A phenylalanine on a helix of the target, the TonB C-terminal domain-containing protein of Marinobacter similis, sits at the centre of this site, beside a β-strand with exposed backbone. The binder is a nanobody, numbered sequentially like the target rather than by an antibody scheme. All structures and binding outcomes here are computed, not measured.

Target sequence: MASKAQQQSTGRASQERAGGTRGDAKSYFAKLMAWLHQHKDYPPELKKEKVQGVVVIKFSINQRGEVISASIKTGSGHASLDQAALDMLERANPVPPIPEAMARERLTLAIPVEYSLITR

Starting nanobody: DVQLVESGGGLVHPGGSLRLSCAASGRTSDILTMGWFRQAPGKDREFVAAIQWKDGSTYYADSVQGRFTISRDNDKNSVYLQMNSLKPEDTAVYYCAATGEYNVNPEEEDFDYWGRGTQVTVSS

The predicted pose of the binder on its target:
Amino acid sequence: MASKAQQQSTGRASQERAGGTRGDAKSYFAKLMAWLHQHKDYPPELKKEKVQGVVVIKFSINQRGEVISASIKTGSGHASLDQAALDMLERANPVPPIPEAMARERLTLAIPVEYSLITR
Amino acid sequence: DVQLVESGGGLVHPGGSLRLSCAASGRTSDILTMGWFRQAPGKDREFVAAIQWKDGSTYYADSVQGRFTISRDNDKNSVYLQMNSLKPEDTAVYYCAATGEYNVNPEEEDFDYWGRGTQVTVSS
């Protein structure tokens, strides 16, 4: 597992690469958010009823981008929207893989999924 | 393991300013979100501000929005809290906290690493 020596990171007591993997990591989170957005569908029945809200989902991925756990961190107040956010994550699975440069086997995210009839 | 050391606390008059610093050391490559919490005597610890380590996005509690600014210096593994227009109700021990999660809705239980805290006292 430590065979890729450059992914071992420097030791615990020393300063690691300050600011982390700036370009790659910043790019990855933007790519991940765009990927999730591409899989977001506003359920037609909820759209017809004008049900809106924000769901905060918490999920973990492995290095290959496979979702290994998922839950609702903060609900929208409407169980159907909360389920829609989890269904979106299921459709998006697997997500883009964690870049090797980040040197992480696992990544946990808590992000908002907004269902709004006002588009910007 | 990650170690967090706060500094910059002190006594200040209402309307004054303070700048808190938090230096992170150890396995800092594991950090994705850093933030500040505070605890006044007899109250629960409450969220103040957070910043995403990689993309710089910031989040604030309503009570400090517009008065406090969180910032980072990734080269120094440090996070800062600029506190302006301080009020007596800002009096608290301020804690630096960090997590390996990319978390845009941070709560106390989401943070794995905590500093010892620095006292801020705002008194007339």

Initially, the binder's CDR3 pairs with the target strand at Thr108 and Ala110, while CDR1 and CDR2 meet the helix bearing that phenylalanine, Phe29. Each candidate carries mutations of the template, the best design up to that point.

## Position 54

The first mutation is Lys54→Pro in CDR2, where lysine rests against the target's Ala25 and Phe29. With proline, the predicted association seems to improve, and this candidate becomes the template. The binder settles differently but keeps both contacts. Proline may stiffen the loop, and it removes a positive charge near the target's Lys26.

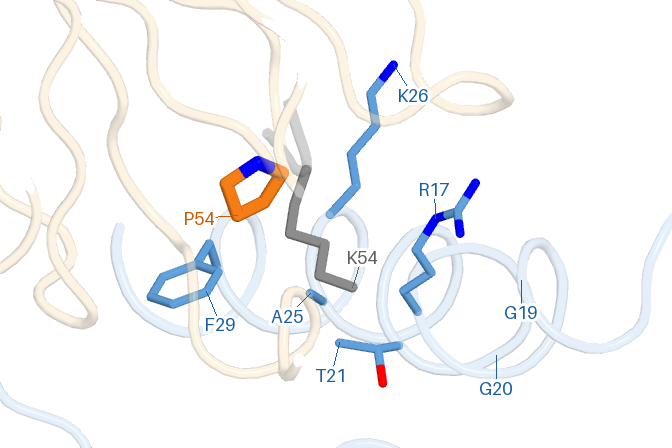
Lys54→Pro near the target's Ala25 and Phe29, with the old side chain gray, the new one orange and target residues blue. These views use one predicted model apiece and draw its polar contacts as dashes; the text goes by what most predictions agree on, which may be fewer bonds.

## Position 102

Tyr102→Phe alters a CDR3 residue that touches the target's Phe29, Met33 and Leu109 and shares backbone hydrogen bonds with Thr108 and Ala110. Predicted affinity falls, so tyrosine stays. The binder moves and, although the backbone pairing survives, the ring no longer reaches Met33, which probably accounts for the loss.

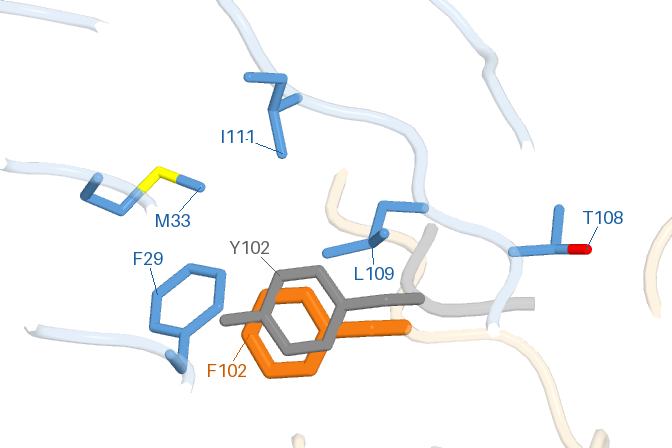
Tyr102→Phe among the target's Phe29, Met33 and Leu109.

## Position 32

Leu32→Phe enlarges a CDR1 side chain lying against the target's Phe29 and Arg104. Set against the template, its modelled binding is inferior, and it is dropped. The ring instead meets the target's Gly19, Met102 and Leu107, while binder residues Ser29 and Ile31 reach Glu16 and Ala18. It may be too large for the leucine's place.

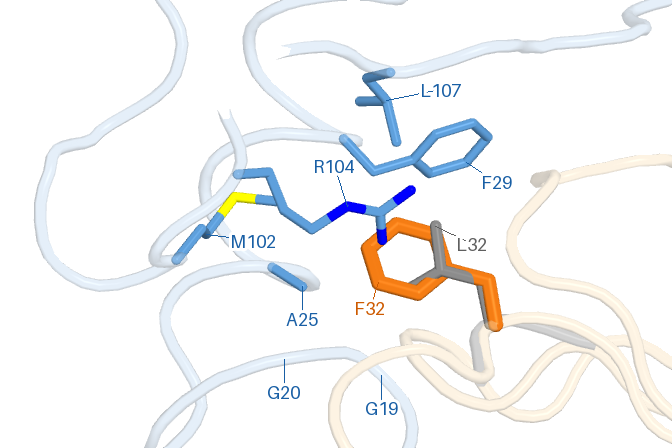
Leu32→Phe with the target's Phe29, Met102, Arg104 and Leu107.

## Positions 102 and 110

Tyr102→Trp, beside the target's Phe29 and Met33, accompanies Asp110→Glu, at a CDR3 salt bridge to the target's Lys73. Computed affinity is about maintained, and the template stands. Tryptophan keeps the strand pairing but loses Met33, glutamate bridges both Lys58 and Lys73, and the repositioned binder gains contacts with Thr21 and Arg22. Gains and losses may cancel.

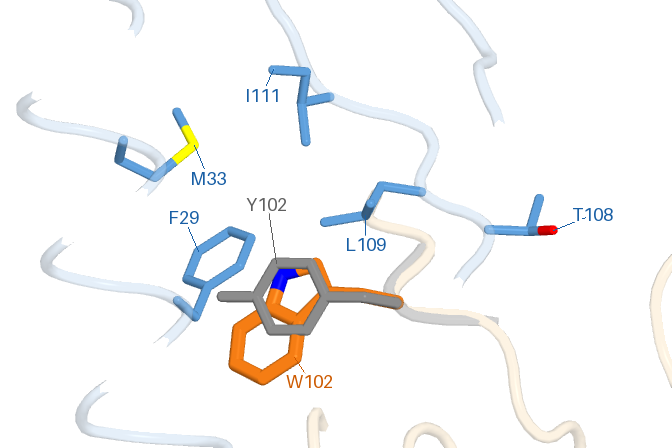
Tyr102→Trp beside the target's Phe29, Met33 and Leu109.

## Positions 54 and 101

Pro54→Tyr replaces the contact with the target's Ala25 and Phe29, while Glu101→Lys reverses a CDR3 charge that pairs with its Lys58. Benchmarked against the template, this candidate ranks far lower for predicted binding. No reliable placement emerges. Lysine facing lysine is a plausible cause, though the bulky tyrosine could also contribute.

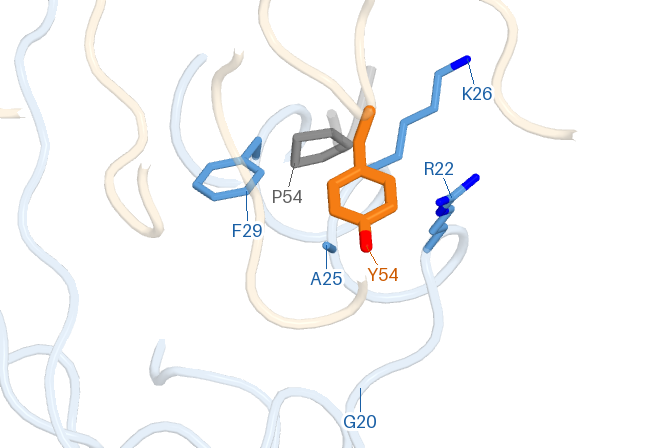
Pro54→Tyr near the target's Ala25, Lys26 and Phe29.

## Positions 55 and 103

Asp55→Tyr changes a CDR2 residue that grazes the target's Lys26, and Asn103→Ser shortens a CDR3 residue lying on its Ala110. With both, the modelled association seems to deteriorate sharply. The binder's position becomes uncertain, and this candidate alone cannot show which mutation is responsible.

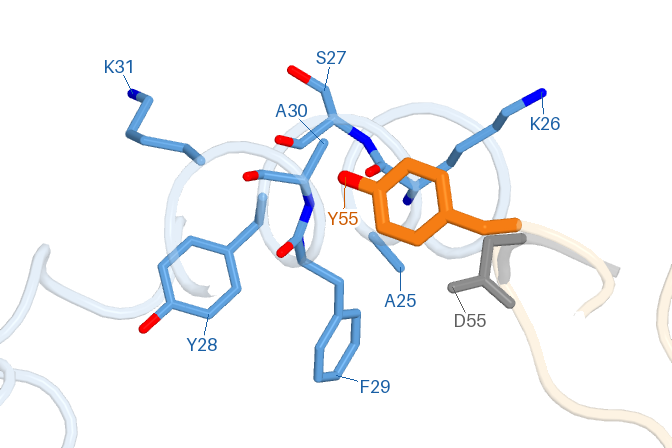
Asp55→Tyr, overlaid on the template's pose, near the target's Lys26 and Ala30.

## Position 55

Asp55→Tyr now appears alone, again replacing the light contact with the target's Lys26. Predicted affinity falls steeply, with no dependable bound arrangement. Tyrosine therefore suffices for a large loss, leaving the binder's Ser103 unjudged. The aspartate's faint contact explains little, but a rigid ring may crowd the helix.

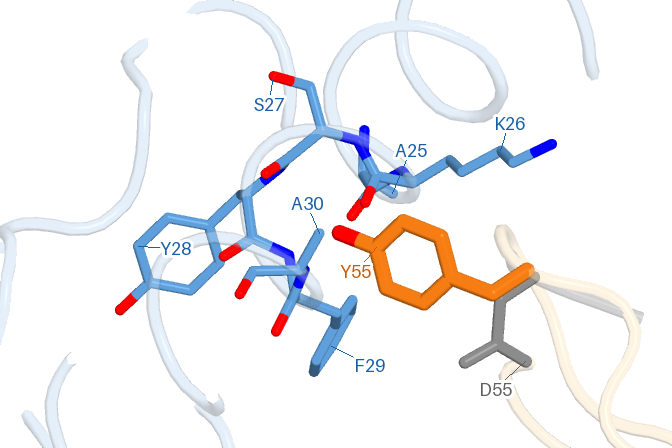
Asp55→Tyr, superposed on the template, beside the target's Lys26 and Phe29.

## Positions 55 and 102

Asp55→Glu lengthens the acid near the target's Lys26, and Tyr102→Arg replaces the ring against its Phe29, Met33 and Leu109. Computed binding proves far inferior to the template's, and the complex is poorly defined. Placing a charge among nonpolar side chains is the likelier fault, although the mutations are not separated.

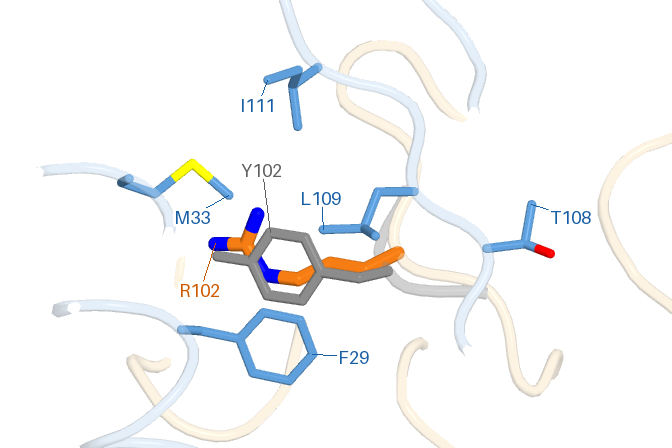
Tyr102→Arg, overlaid on the template's pose, among the target's Phe29, Met33 and Leu109.

## Position 102 again

Tyr102→Met offers the target's Phe29, Met33 and Leu109 a flexible, nonpolar chain in place of the ring. Predicted affinity decreases greatly, and no credible complex results. Hydrophobicity alone appears insufficient, which suggests that this patch needs a flat aromatic surface.

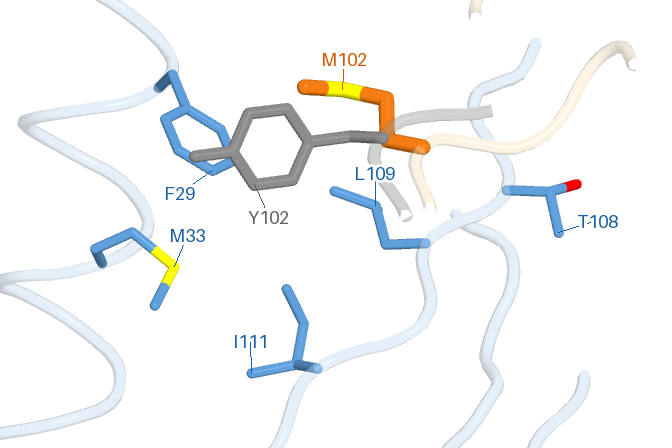
Tyr102→Met with the target's Phe29, Met33 and Leu109.

## Positions 102 and 104

Tyr102→Phe, at the same patch, is combined with Val104→Leu, whose valine touches the target's Ile111 and Pro112 and bonds through its backbone to Ala110. This candidate ranks higher for predicted binding and becomes the template.

Leucine keeps those contacts and reaches Met33, which phenylalanine gives up. The binder's Asp55 moves against Lys26, and its Asn105 exchanges a hydrogen bond with Thr74 for one with Lys73. Since phenylalanine alone is unfavourable, leucine makes the difference in this background, probably by filling nonpolar space better.

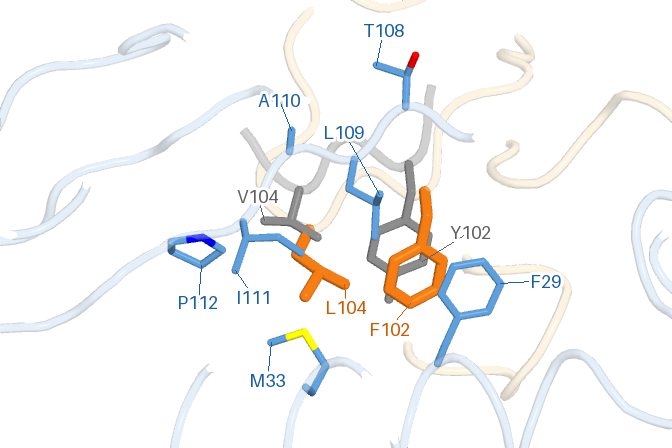
Tyr102→Phe and Val104→Leu against the target's Phe29, Met33, Ile111 and Pro112.

## Positions 28 and 32

In CDR1, Thr28→Arg changes a residue with no persistent target contact, and Leu32→Pro one that lies against the target's Arg104. Together they seem to weaken the predicted association severely, leaving no trustworthy pose. Proline could distort the loop, or arginine could be repelled by this basic surface.

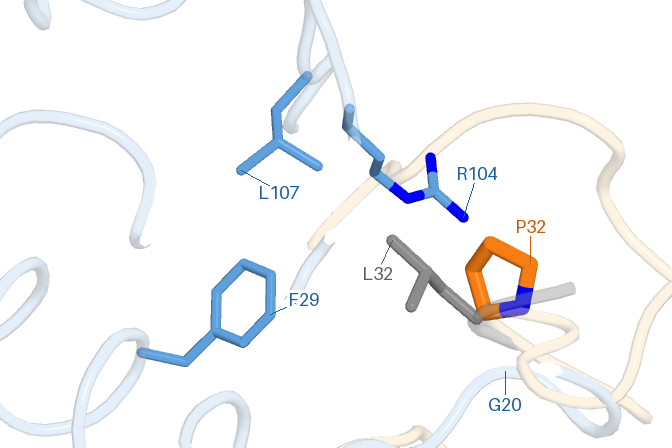
Leu32→Pro, superposed on the template, near the target's Phe29 and Arg104.

## Positions 55 and 56

Asp55→Met alters the contact with the target's Lys26, while Gly56→Asp adds a side chain where CDR2 has no stable contact. Modelled affinity rises, and both mutations enter the template.

Methionine lies along Lys26, and the new aspartate forms a salt bridge with the target's Arg22. As the binder adjusts, its Trp53 meets Ala25 and its Pro54 backbone bonds to Arg22, although its Arg72 also approaches that like charge. The salt bridge is an attractive explanation, but neither mutation is tested alone.

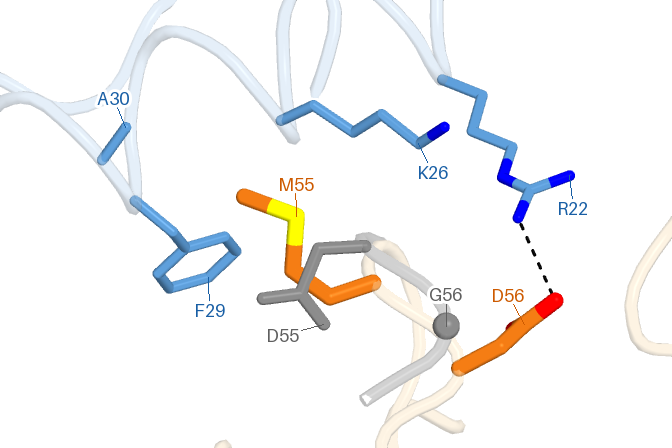
Asp55→Met and Gly56→Asp beside the target's Arg22 and Lys26.

## Positions 30 and 101

Asp30→Asn neutralises a CDR1 residue brushing the target's Arg104, and Glu101→Leu replaces the acid that bridges Lys58 and touches Thr108. Against the template, predicted binding is far inferior.

Asparagine remains marginal, while leucine contacts Thr108, Leu109 and Ala110. In the altered pose, the backbone bond to Arg104 passes from the binder's Gly100 to its Ser29, and its Asn105 loses Val56 and a backbone bond to Lys73. Nonpolar contact apparently cannot compensate for removing these acids.

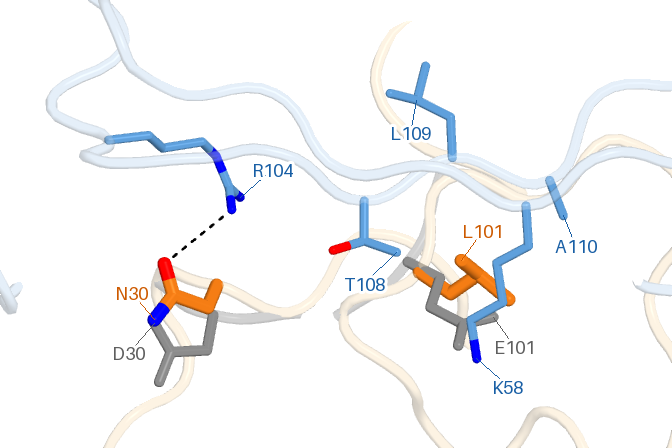
Glu101→Leu and Asp30→Asn with the target's Lys58, Arg104 and Thr108, the template overlaid on the new pose.

## Positions 32 and 104

Leu32→Tyr enlarges the residue against the target's Arg104, and Leu104→Asp puts an acid where leucine touches Ile111 and Pro112. Computed affinity decreases drastically, and the binder cannot be placed with assurance. Burying a carboxylate is probably costly, and a ring at binder position 32 has already proved unfavourable.

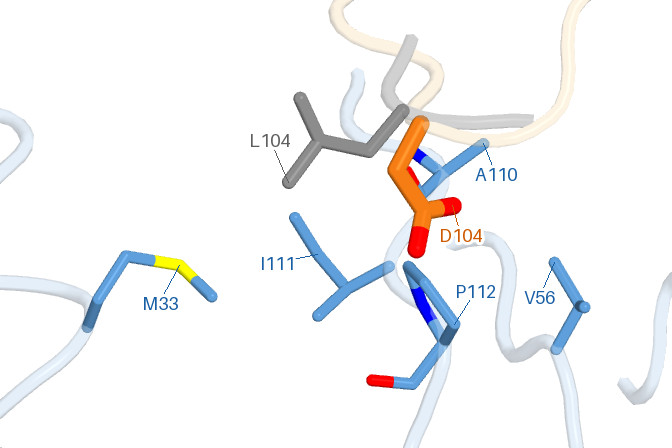
Leu104→Asp, overlaid on the template's pose, near the target's Ile111 and Pro112.

## Positions 29 and 102

Ser29→Gly removes a CDR1 side chain that skims the target's Arg104, and Phe102→Met replaces the ring against its Phe29, Leu109 and Ile111. The candidate ranks far below the template for predicted binding and has no convincing pose. This echoes the earlier methionine result, though glycine may also loosen CDR1.

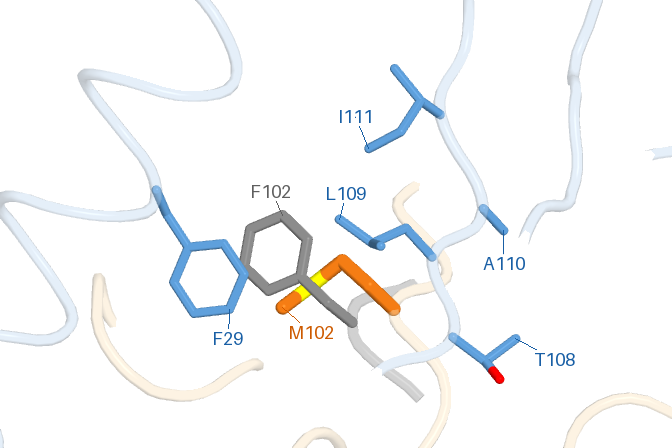
Phe102→Met, superposed on the template, among the target's Phe29, Leu109 and Ile111.

## Positions 52 and 100

Gln52→Ile changes a CDR2 residue without lasting target contact, and Gly100→Glu a CDR3 residue whose backbone bonds to the target's Arg104. The predicted association seems to improve, making this the template. The binder moves, yet isoleucine gains no steady partner and glutamate keeps only the backbone bond. The contacts do not explain the gain, though added negative charge may suit this basic site.

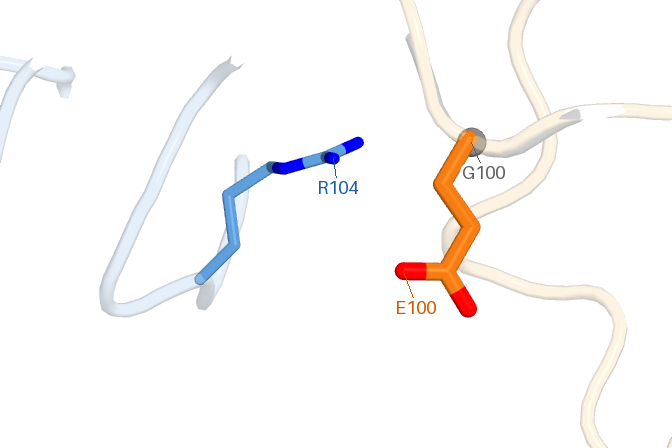
Gly100→Glu beside the target's Arg104, with the previous template overlaid on the new pose.

## Positions 103 and 104

Asn103→Tyr enlarges the residue on the target's Ala110, while Leu104→Gly strips the side chain from Ile111 and Pro112. Predicted affinity falls heavily. Tyrosine still touches Ala110 and glycine retains the backbone bond, but the binder shifts and its Asn105 loses Val56 and a hydrogen bond to Lys73. The missing leucine contacts are the likeliest cause, so backbone pairing alone seems inadequate.

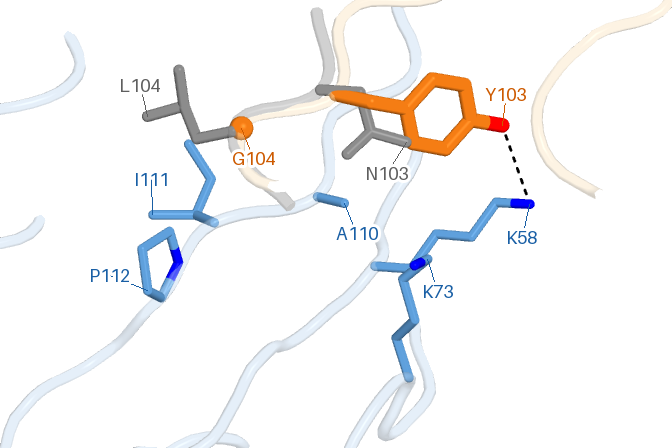
Leu104→Gly and Asn103→Tyr along the target's Ala110, Ile111 and Pro112.

## Positions 55 and 105

Met55→Asp restores the acid beside the target's Lys26, and Asn105→Phe replaces a CDR3 residue that touches Val56 and hydrogen-bonds to Lys73. Modelled binding is far inferior to the template's. Aspartate still meets Lys26, but phenylalanine keeps only Val56, and the binder's Phe102 loses Ile111. As earlier templates tolerate Asp55, the lost bonding to Lys73 is the stronger suspect.

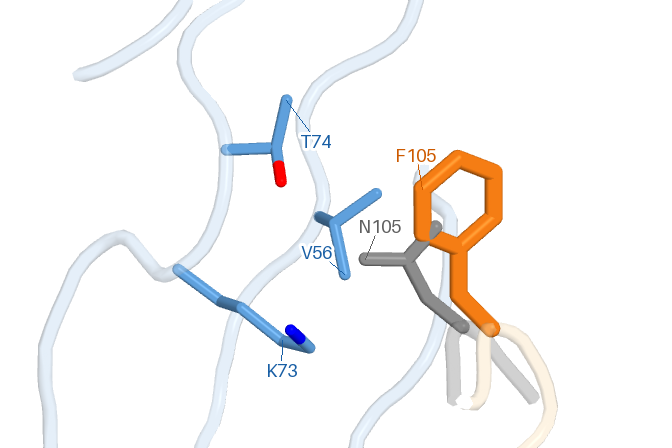
Asn105→Phe near the target's Val56, Lys73 and Thr74.

## The resulting design

The best design carries Gln52→Ile, Lys54→Pro, Asp55→Met, Gly56→Asp, Gly100→Glu, Tyr102→Phe and Val104→Leu. Its predicted binding far exceeds that of the starting nanobody, and its interface is modelled with confidence. It also touches the target's N-terminal residues, largely through framework positions that no candidate tests.

Final nanobody: DVQLVESGGGLVHPGGSLRLSCAASGRTSDILTMGWFRQAPGKDREFVAAIIWPMDSTYYADSVQGRFTISRDNDKNSVYLQMNSLKPEDTAVYYCAATEEFNLNPEEEDFDYWGRGTQVTVSS

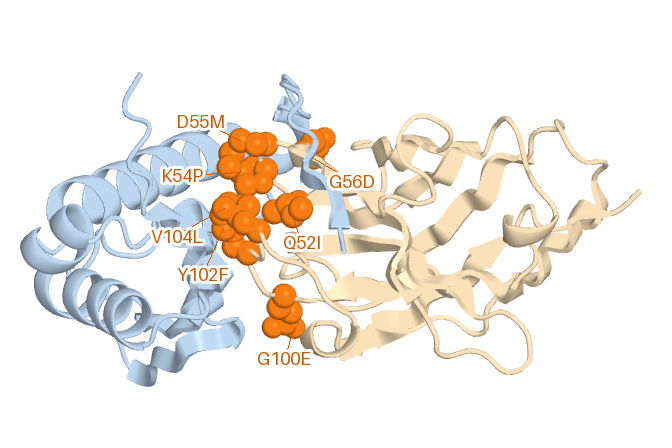
The whole complex, with the target pale blue, the binder pale orange and side chains that differ from the start as orange spheres.

## What the target asks of a binder

The predictions favour a CDR3 that pairs with the target's strand at Thr108 and Ala110 and covers the adjoining nonpolar surface. Binder position 102 needs an aromatic ring against Phe29 and Leu109, with phenylalanine best accompanied by leucine at 104, against Ile111 and Pro112.

Around this core, they favour acidic and polar partners for the target's basic residues: the binder's Glu101 for Lys58, Asn105 and Glu107 for Lys73, and Asp110 for both. Along the helix, they favour Pro54 and the pairing of Met55 with Asp56, which bridges Arg22. Leucine suits binder position 32, and Ile52 with Glu100 helps for unclear reasons.

The clearest binder mutations to avoid are methionine at 102, tyrosine at 55 and phenylalanine at 32. Evidence from paired mutations also argues against arginine at 102, glycine or aspartate at 104, phenylalanine at 105 and loss of the acid at 101.